Researcher: The target is transcription elongation factor GreA from Katanobacteria, possibly just one domain of it.

Target sequence: MEDIKMLTPEGEKKLKEELSALKERRKVVMEKVKFARSLGDLSENDEYSSARDEQAFVDGKIKMIEATLKVAKVVKKDDGNKVVSLGCTVSIASNGDKTEFNLVGATEADPLNGKISCESPLGVALLAKKVGDRIDFEAPVGKVTYTILEVR

Starting minibinder: SEELEKETEEFEEEFRKVAKEGKDRKKARKKIRQINIAGLSVADEDSEEALQMMKELFDELMEIINQ

The predicted pose of the binder on its target:
Amino acid sequence: MEDIKMLTPEGEKKLKEELSALKERRKVVMEKVKFARSLGDLSENDEYSSARDEQAFVDGKIKMIEATLKVAKVVKKDDGNKVVSLGCTVSIASNGDKTEFNLVGATEADPLNGKISCESPLGVALLAKKVGDRIDFEAPVGKVTYTILEVR
Amino acid sequence: SEELEKETEEFEEEFRKVAKEGKDRKKARKKIRQINIAGLSVADEDSEEALQMMKELFDELMEIINQ
């Protein structure tokens, strides 16, 4: 079974930035190993052992991020469209109050900071909806009706 | 899951009543919106993480109501 991870463009960008930083750190660590090796007796060199351990950690992190990026599906935010899709910012109304959140992939979800998983009940119901559409839910504190005000 | 839903529904009715009659109705209503959006945003509502998050949010609501 293919295990595809969905990312926003911002999520992909953050992973690529971390990868780049790790690759730069790897260069520094490789020079540390090279220098420590040039000092002679490696069996008594704590700098060499520590640098080797850091090298292994950095290499492992790089491999993990590269694997994630290889299987990731990046979903672009639709520009100018009024249909809710992955990557959109959605504004809804409920009982005269307006709430705004971002529709993101499951791995990027952070409900308390307004990042709603496209795989959640709210996210699934919002997908493919348009401004003016109404959606009813059995929410934790009673029944609610949300009306879509804006899709960016 | 079904048992959790019934227990939550009973608490929801009590919280709505108290929020309508509480001292800081605006603040309580804002917290209720947060609770509802957070609850609807969890893919696995029965997970320990989701249950703990919801418990903390309901505790915060009770603090607002009982000020």

Modeller: Every structure and effect here is predicted, and none rests on measurement.

Researcher: Would E12D with R16F, in the binder's first helix, likely compromise its hold on the target?

Modeller: Yes, the hold is predicted to weaken. Binder Glu12 only grazes target Gly142, and Arg16 has no consistent partner, so these contacts don't explain the loss. The mutant has no reliable pose, and the starting design remains the parent, the best so far on which each mutant is built.

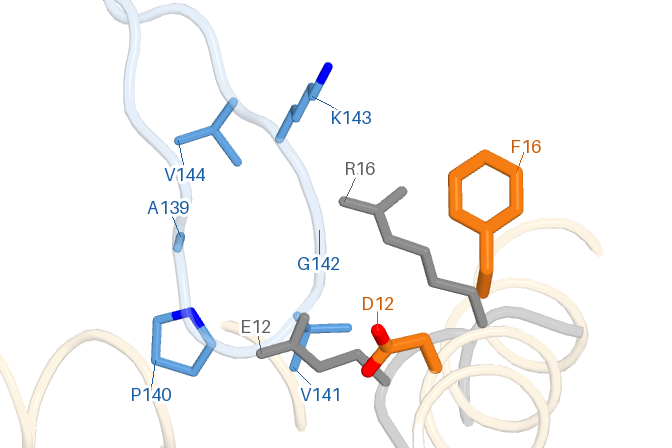
E12D and R16F overlaid on the parent's pose near target Ala139 to Val144, with old side chains gray, new ones orange and target residues blue. Dashes in these pictures mark polar contacts in a single prediction; a bond that most other predictions lack is treated as absent in the text.

Researcher: What's the effect on binding of R16L, L40F and F58E, one in each helix?

Modeller: Negative, the prediction says, with no dependable placement. Binder Leu40 nestles against target Phe137, Ala139 and Tyr146 and makes a backbone hydrogen bond to Leu122, while binder Phe58 covers target Val141. A ring at 40 may be too bulky, and glutamate at 58 brings charge to a greasy contact.

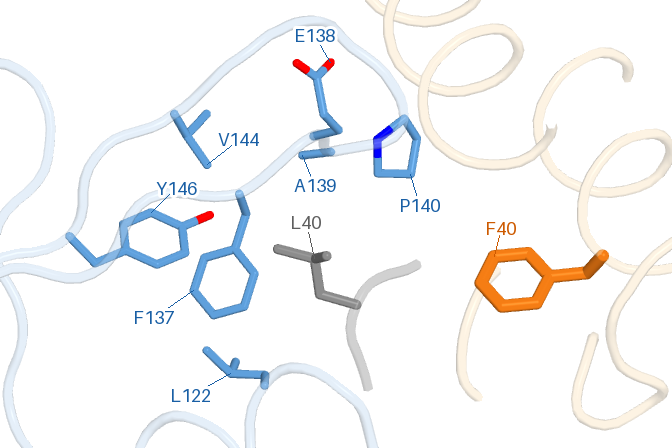
L40F overlaid on the parent's pose, beside target Leu122, Phe137, Ala139 and Tyr146.

Researcher: Weaker or stronger: the binder with R33W and I35F in helix 2, plus L57V in helix 3?

Modeller: Weaker by prediction, and its position is uncertain. In the parent, Arg33 forms a salt bridge with target Asp97, Ile35 touches target Val141, and Leu57 meets target Leu112. Tryptophan cannot keep that charge pair, but the added bulk at 35 or shorter reach at 57 could also matter.

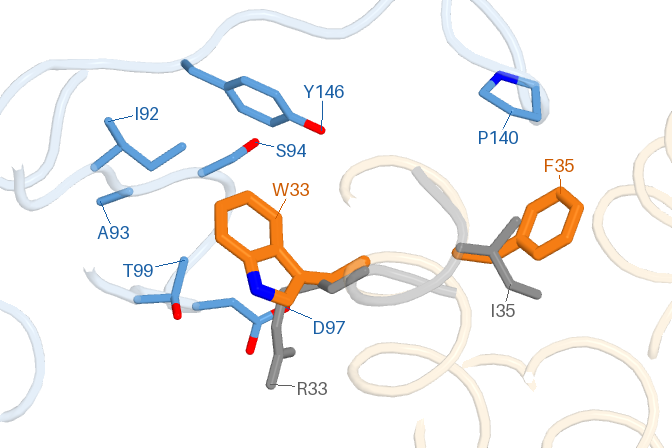
R33W and I35F with target Ile92, Asp97, Thr99, Pro140 and Tyr146.

Researcher: Would S41E and V42M, in the loop after helix 2, with M54E in helix 3 likely loosen the hold?

Modeller: Yes, likely loosening it, and no trustworthy pose emerges. Binder Ser41 sits against target Pro111 and Ile116, Val42 skims target Ser120 and Pro121, and Met54 rests on target Pro140. Both glutamates introduce charge beside nonpolar partners, which plausibly costs binding.

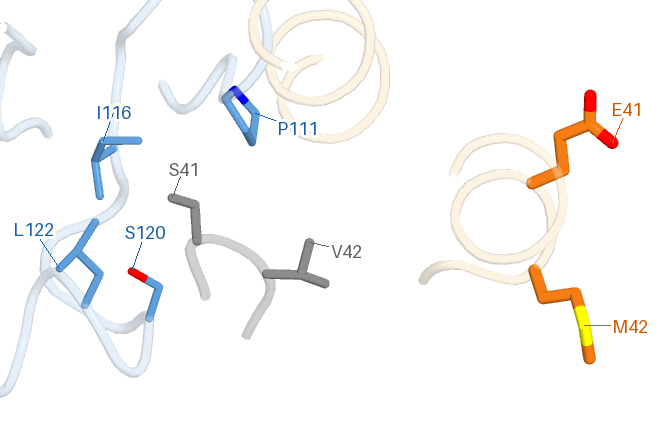
S41E and V42M overlaid on the parent's pose, near target Pro111, Ile116, Ser120 and Leu122.

Researcher: What's the effect of Q34Y and N36I in helix 2, together with F58M?

Modeller: Negative in the model, which cannot settle on a pose. Binder Gln34 hardly reaches target Leu112, but Asn36 lies along target Ala139, Pro140 and Val141, hydrogen bonding to the Val141 backbone. Isoleucine's side chain cannot form such a bond. Methionine also removes the binder ring that covers target Val141, so the cause is unresolved.

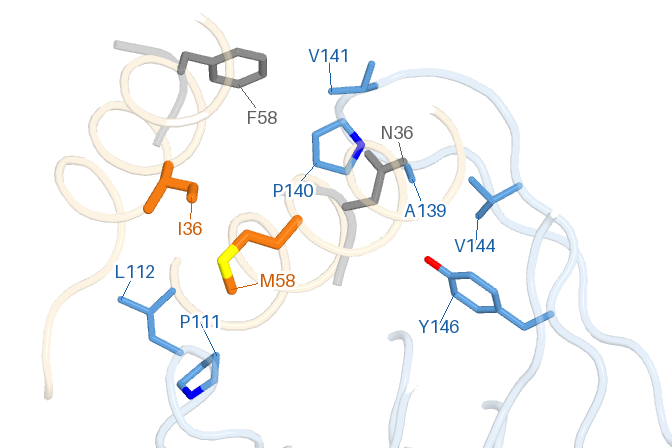
N36I and F58M overlaid on the parent's pose, with target Leu112 and Ala139 to Val141.

Researcher: Weaker or stronger with I37M in helix 2, A43Q in the loop, and F58M?

Modeller: Predicted weaker, again without a credible pose. Binder Ile37 leans on target Thr99, and Ala43 brushes target Glu119 and Ser120. Flexible methionines may fit less snugly than branched Ile37 and aromatic Phe58, though neither mutation appears alone.

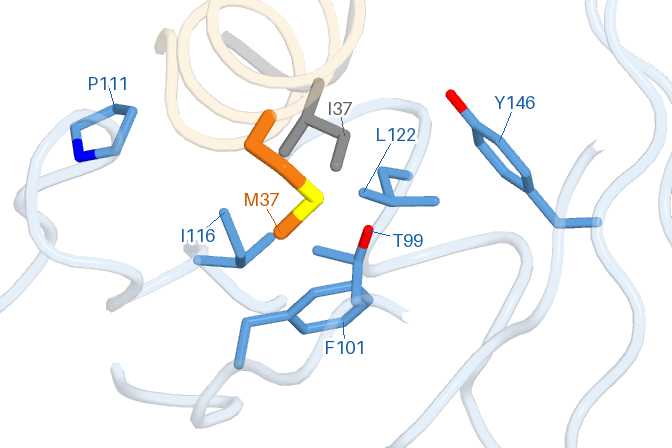
I37M overlaid on the parent's pose, among target Thr99, Phe101, Ile116 and Leu122.

Researcher: Would R16Q with R33M likely compromise the hold?

Modeller: Unlikely; the hold would probably tighten. Binder Met33 gives up arginine's salt bridge but spreads across target Ile92, Ala93, Asp97, Lys98, Thr99 and Tyr146. Binder Arg29 now touches target Asp97, and Ile37 reaches target Leu122 and Tyr146, while Leu40 loses that tyrosine. Gln16 has no regular partner, so I infer that flexible, nonpolar methionine suits this strand surface, though the mutations aren't separated. This mutant becomes the parent.

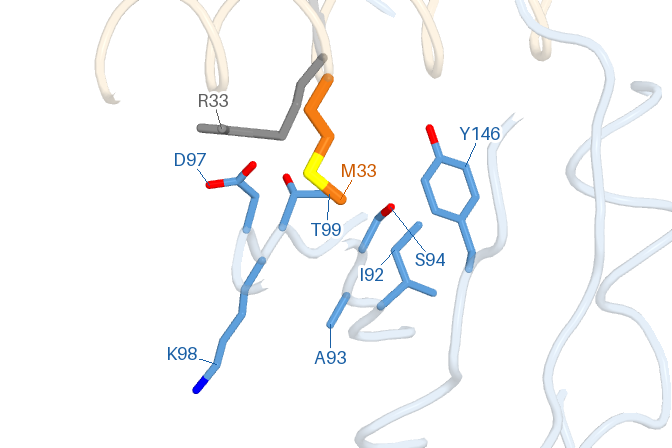
R33M beside target Ile92, Ala93, Asp97, Lys98, Thr99 and Tyr146.

Researcher: What do A38V in helix 2 and S41G in the loop do to binding?

Modeller: Positive, by prediction. Binder Val38 engages target Pro111 and Leu112, where alanine only grazed the proline. Gly41 trades serine's contacts with target Pro111 and Ile116 for lighter ones extending to Ser117, Ser120 and Leu122. Binder Ile37 gains target Phe101 and Ile116, and Leu40 settles against target Leu122, although Met33 loses target Ile92 and Tyr146. More nonpolar bulk at 38 and less bulk at 41 may let the helix seat closer. Both carry forward.

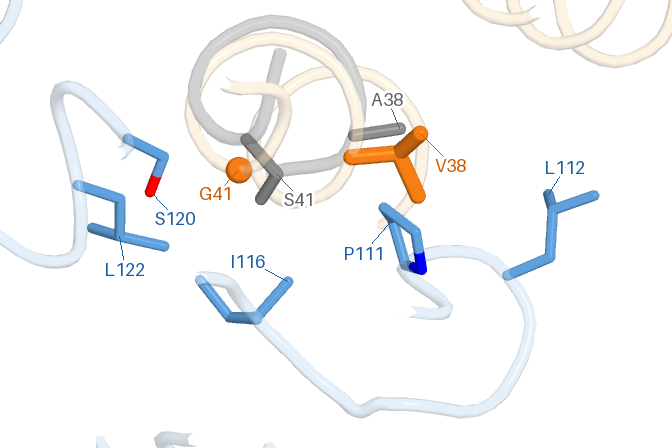
S41G and A38V near target Pro111, Leu112, Ile116, Ser120 and Leu122.

Researcher: Weaker or stronger: N36D and A43D, with M53A in helix 3?

Modeller: Much weaker, in the prediction. Binder Asp36 keeps target Ala139 and Val141 but loses Pro140 and the backbone hydrogen bond. Binder Asp43 gains hydrogen bonds to target Ser117 and the Ser120 backbone, close to the like charge of Glu119. Shortening binder Met53 gives up target Pro111, while Val38 leaves target Leu112 and Phe58 leaves target Val141. These losses seem to outweigh the new bonds and Met33's recovered contacts.

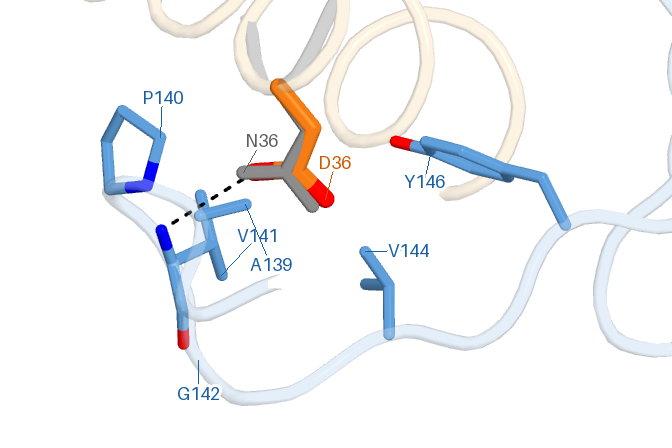
N36D beside target Ala139, Pro140, Val141 and Tyr146.

Researcher: Would Q16R with V42F likely weaken the hold?

Modeller: Yes, likely weakening it. Restored binder Arg16 finds no lasting partner, and Phe42 touches target Pro111 just as valine does. Binder Met33 even regains target Ile92 and Tyr146, so the contacts don't account for the decline.

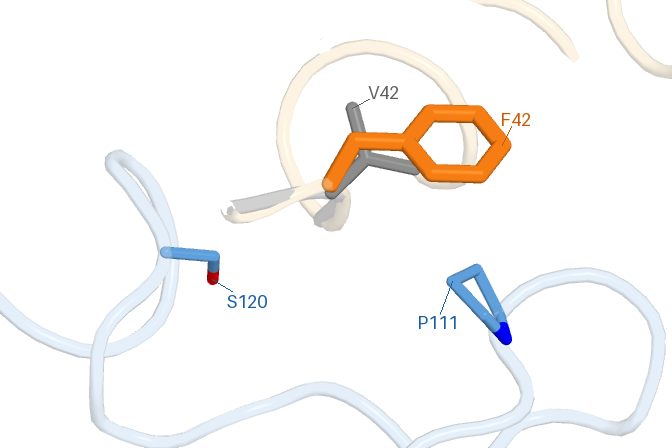
V42F near target Pro111 and Ser120.

Researcher: What's the effect of pairing N36D with V42F?

Modeller: Negative, as modelled. Binder Asp36 preserves asparagine's contacts, including the bond to the target's Val141 backbone, and Phe42 still meets only target Pro111. No lost contact explains it. Both mutants with Phe42 fall behind, hinting that the ring is a poor fit for this loop.

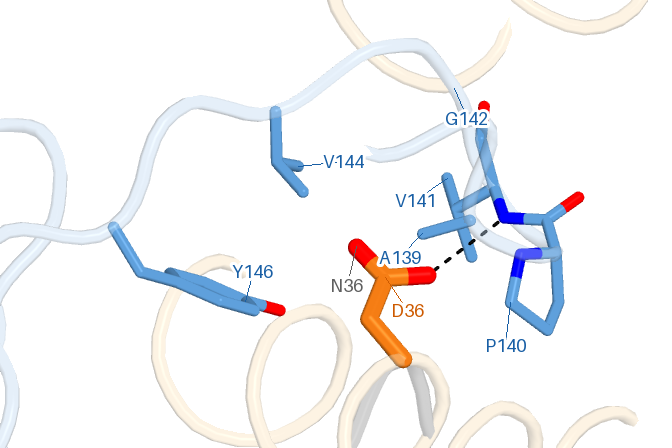
N36D next to target Ala139, Pro140, Val141 and Gly142.

Researcher: Weaker or stronger when N36D comes with G22N, in helix 1?

Modeller: Predicted to be far weaker. Binder position 22 has no stable target contact with either residue. Asp36, however, slips off target Ala139 to Val141, loses its hydrogen bond and merely skims Val144 and Tyr146, though binder Met33 regains target Ile92 and Tyr146. Since aspartate can keep those contacts, replacing the glycine may disturb the binder's shape.

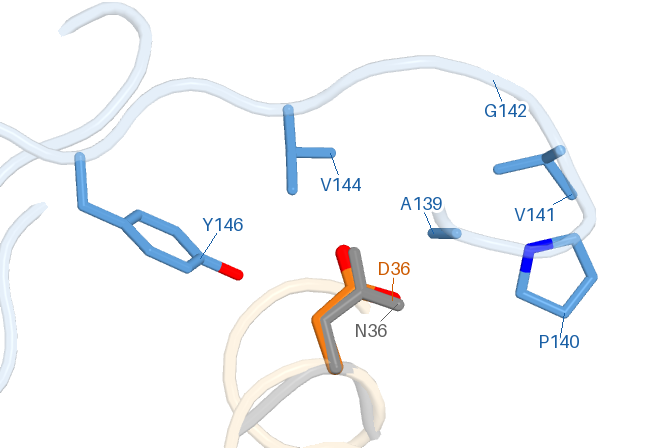
N36D with target Ala139 to Gly142, Val144 and Tyr146.

Researcher: Would N36S with V42H likely compromise the hold?

Modeller: Yes, likely severely, with no reliable pose left. Serine may be too short to reproduce binder Asn36's bond to target Val141. Histidine puts a polar ring where binder Val42 offers a small nonpolar surface to target Pro111.

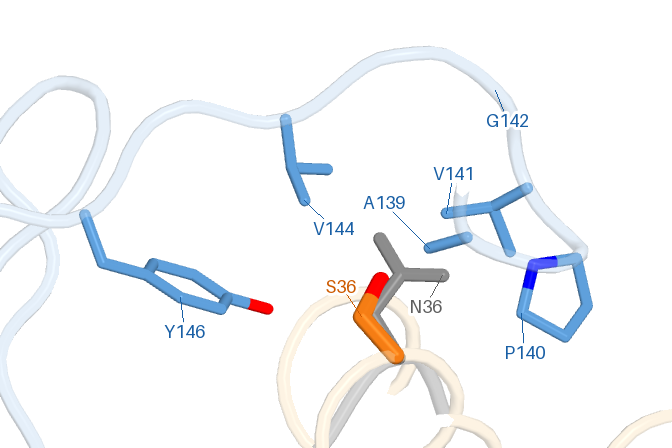
N36S near target Ala139, Pro140 and Val141.

Researcher: What's the effect of R29Y, in helix 2, plus N36D?

Modeller: Negative, and strongly so in the prediction, which leaves the placement uncertain. In the parent, Arg29 forms a salt bridge with target Asp97, which neutral tyrosine cannot replace. That is a plausible cost, though Asp36 may also be losing its grip on target Val141.

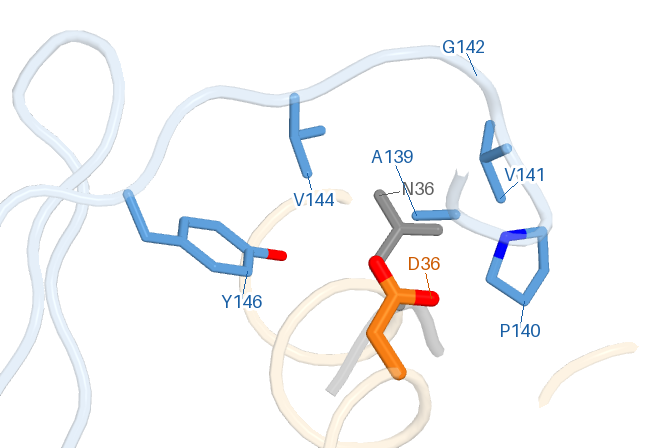
N36D overlaid on the parent's pose, beside target Ala139, Pro140 and Val141.

Researcher: Weaker or stronger: the binder with G41R and M53V?

Modeller: Far weaker by prediction, with no convincing pose. Binder Gly41 lies close to target Pro111, Ile116 and Ser120, probably leaving little room for arginine. Valine may also lack the reach of binder Met53, which spans target Pro111 and Leu112.

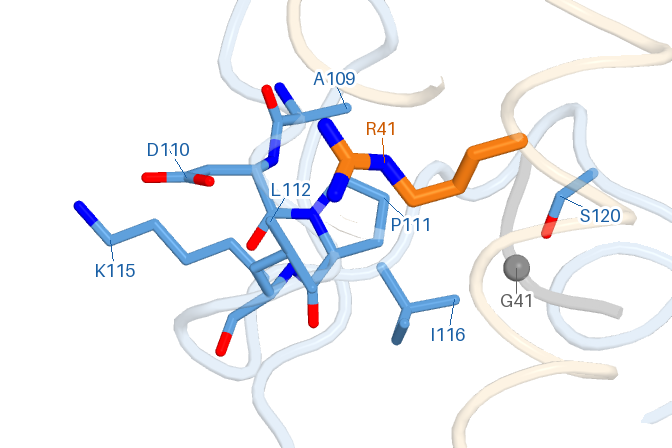
G41R overlaid on the parent's pose, near target Asp110, Pro111, Ile116 and Ser120.

Researcher: Would Q16R, N36D and A43D together likely loosen the hold?

Modeller: Unlikely; it would probably tighten. Binder Arg16 now hydrogen bonds to the target's Pro140 backbone and lies against Val141, where glutamine had no steady partner. Binder Glu12 and Phe15 join it at that proline. Asp36 keeps asparagine's contacts, and Asp43 bonds to target Ser117 and the Ser120 backbone despite nearby Glu119. Binder Met33 regains target Ile92, while Ile35 and Phe58 release target Val141 and Val38 releases target Leu112.

Each mutation also appears in a mutant predicted to be weaker, so the combination seems to matter. Unlike the earlier mutant with both aspartates, this one has Arg16 and keeps Met53. It becomes the parent.

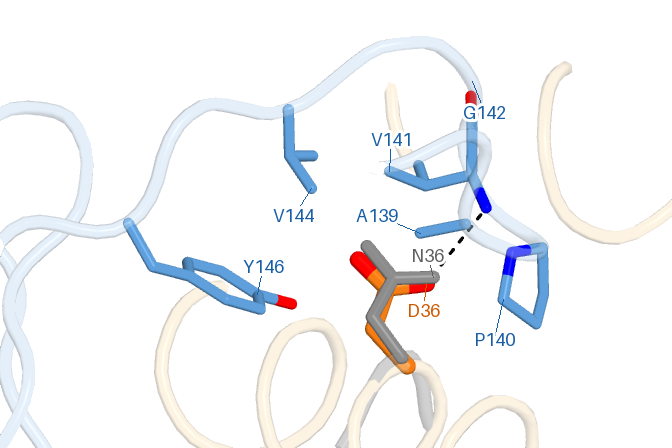
N36D alongside target Ala139, Pro140, Val141 and Val144.

Researcher: What's the effect on binding of V38L, V42N and L57A?

Modeller: Sharply negative in the model, with no dependable pose. Binder Val38 and Val42 both touch target Pro111, and Leu57 covers target Leu112. Making the first larger, the second polar and the third smaller probably spoils the fit around this nonpolar target loop.

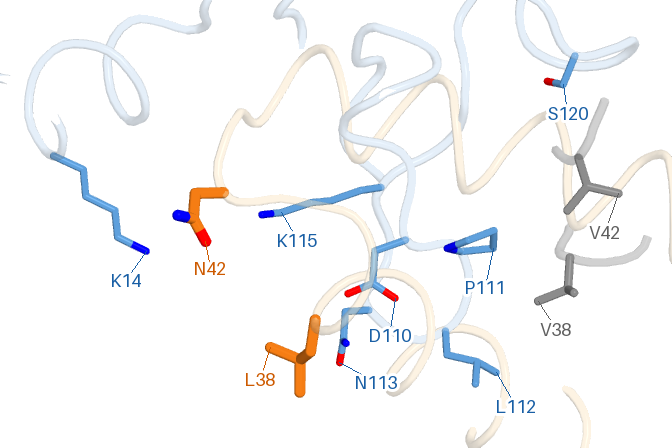
V42N and V38L overlaid on the parent's pose, near target Pro111, Leu112 and Ser120.

Researcher: Weaker or stronger with E12P, M33L and L57F?

Modeller: Much weaker, by prediction, and its position is unresolved. Proline may distort helix 1 where binder Glu12 meets target Pro140. Branched leucine may not follow the target's strands as binder Met33 does, and phenylalanine at 57 could crowd target Leu112.

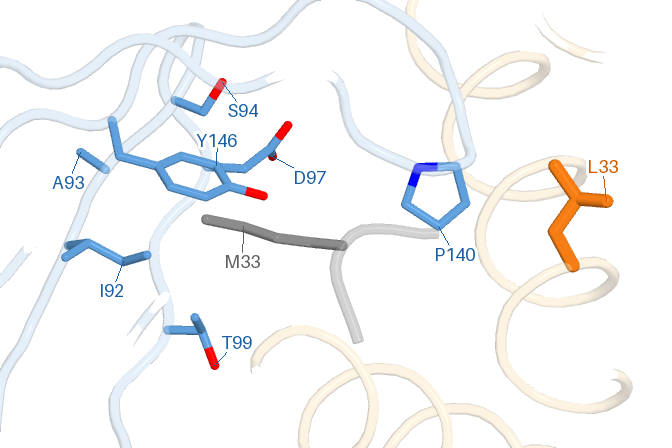
M33L overlaid on the parent's pose, beside target Ile92, Asp97, Thr99 and Tyr146.

Researcher: Would E12Y, R29E and M33Q likely compromise the hold?

Modeller: Yes, likely by a wide margin. Binder Glu29 replaces the salt bridge to target Asp97 with a like charge, and polar Gln33 only brushes the surface that methionine covers. Binder Tyr12 touches target Val141 rather than Pro140, Phe15 loses both, and Arg16 loses its hydrogen bond. Binder Ile35 and Val38 recover target Val141 and Leu112 respectively, apparently too little to compensate.

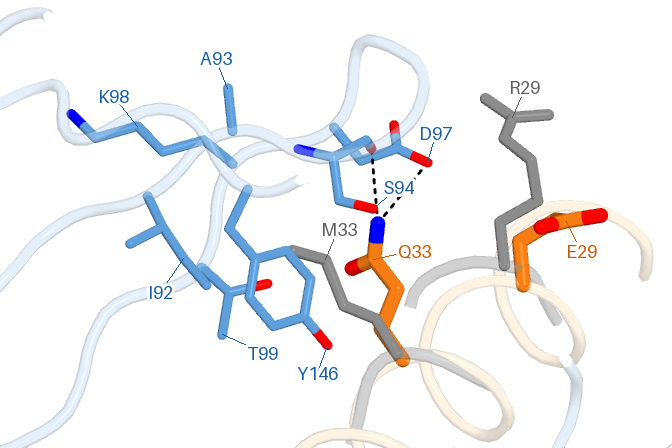
M33Q and R29E near target Ser94, Asp97, Lys98 and Thr99.

Researcher: Which design is best overall?

Modeller: The one carrying R33M, N36D, A38V, S41G and A43D, with position 16 back to arginine. It is predicted to bind far better than the start, with a confidently modelled interface.

Its sequence: SEELEKETEEFEEEFRKVAKEGKDRKKARKKIMQIDIVGLGVDDEDSEEALQMMKELFDELMEIINQ

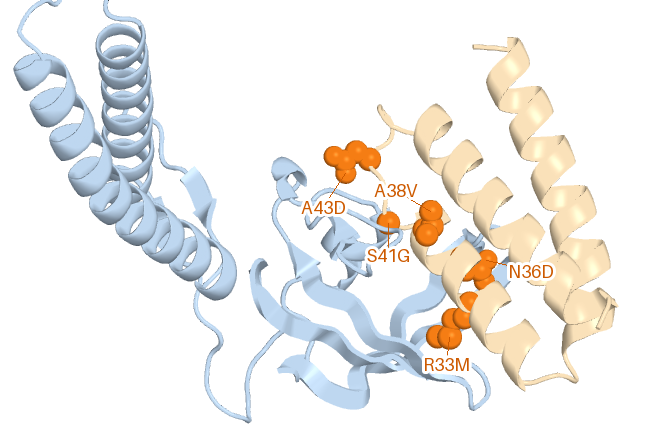
The final complex, with the target pale blue, the binder pale orange and side chains that differ from the start as orange spheres.

Researcher: What does this target want from a binder?

Modeller: The predictions favor a largely nonpolar face on helix 2. Flexible Met33 covers the target's strands around Ile92 and Thr99, Ile37 meets target Phe101, Ile116 and Leu122, and Leu40 meets target Phe137 and Tyr146. Binder Val38, Val42, Met53 and Leu57 surround target Pro111 and Leu112, with tiny Gly41 nearby. Binder Glu12, Phe15, Ile32 and Met54 gather around target Pro140 and Val141.

They also favor a few polar anchors: positive Arg29 opposite target Asp97, asparagine or aspartate at 36 bonding to the target's Val141 backbone, and, in combination with Asp36, Arg16 at target Pro140 and Asp43 at target Ser117 and Ser120.

They lean against losing the positive charge at binder position 29, polar or ringed residues at 42, large charged ones at 41, and shorter ones at 53 or 57. Because the mutations come in groups, each of these preferences is an inference.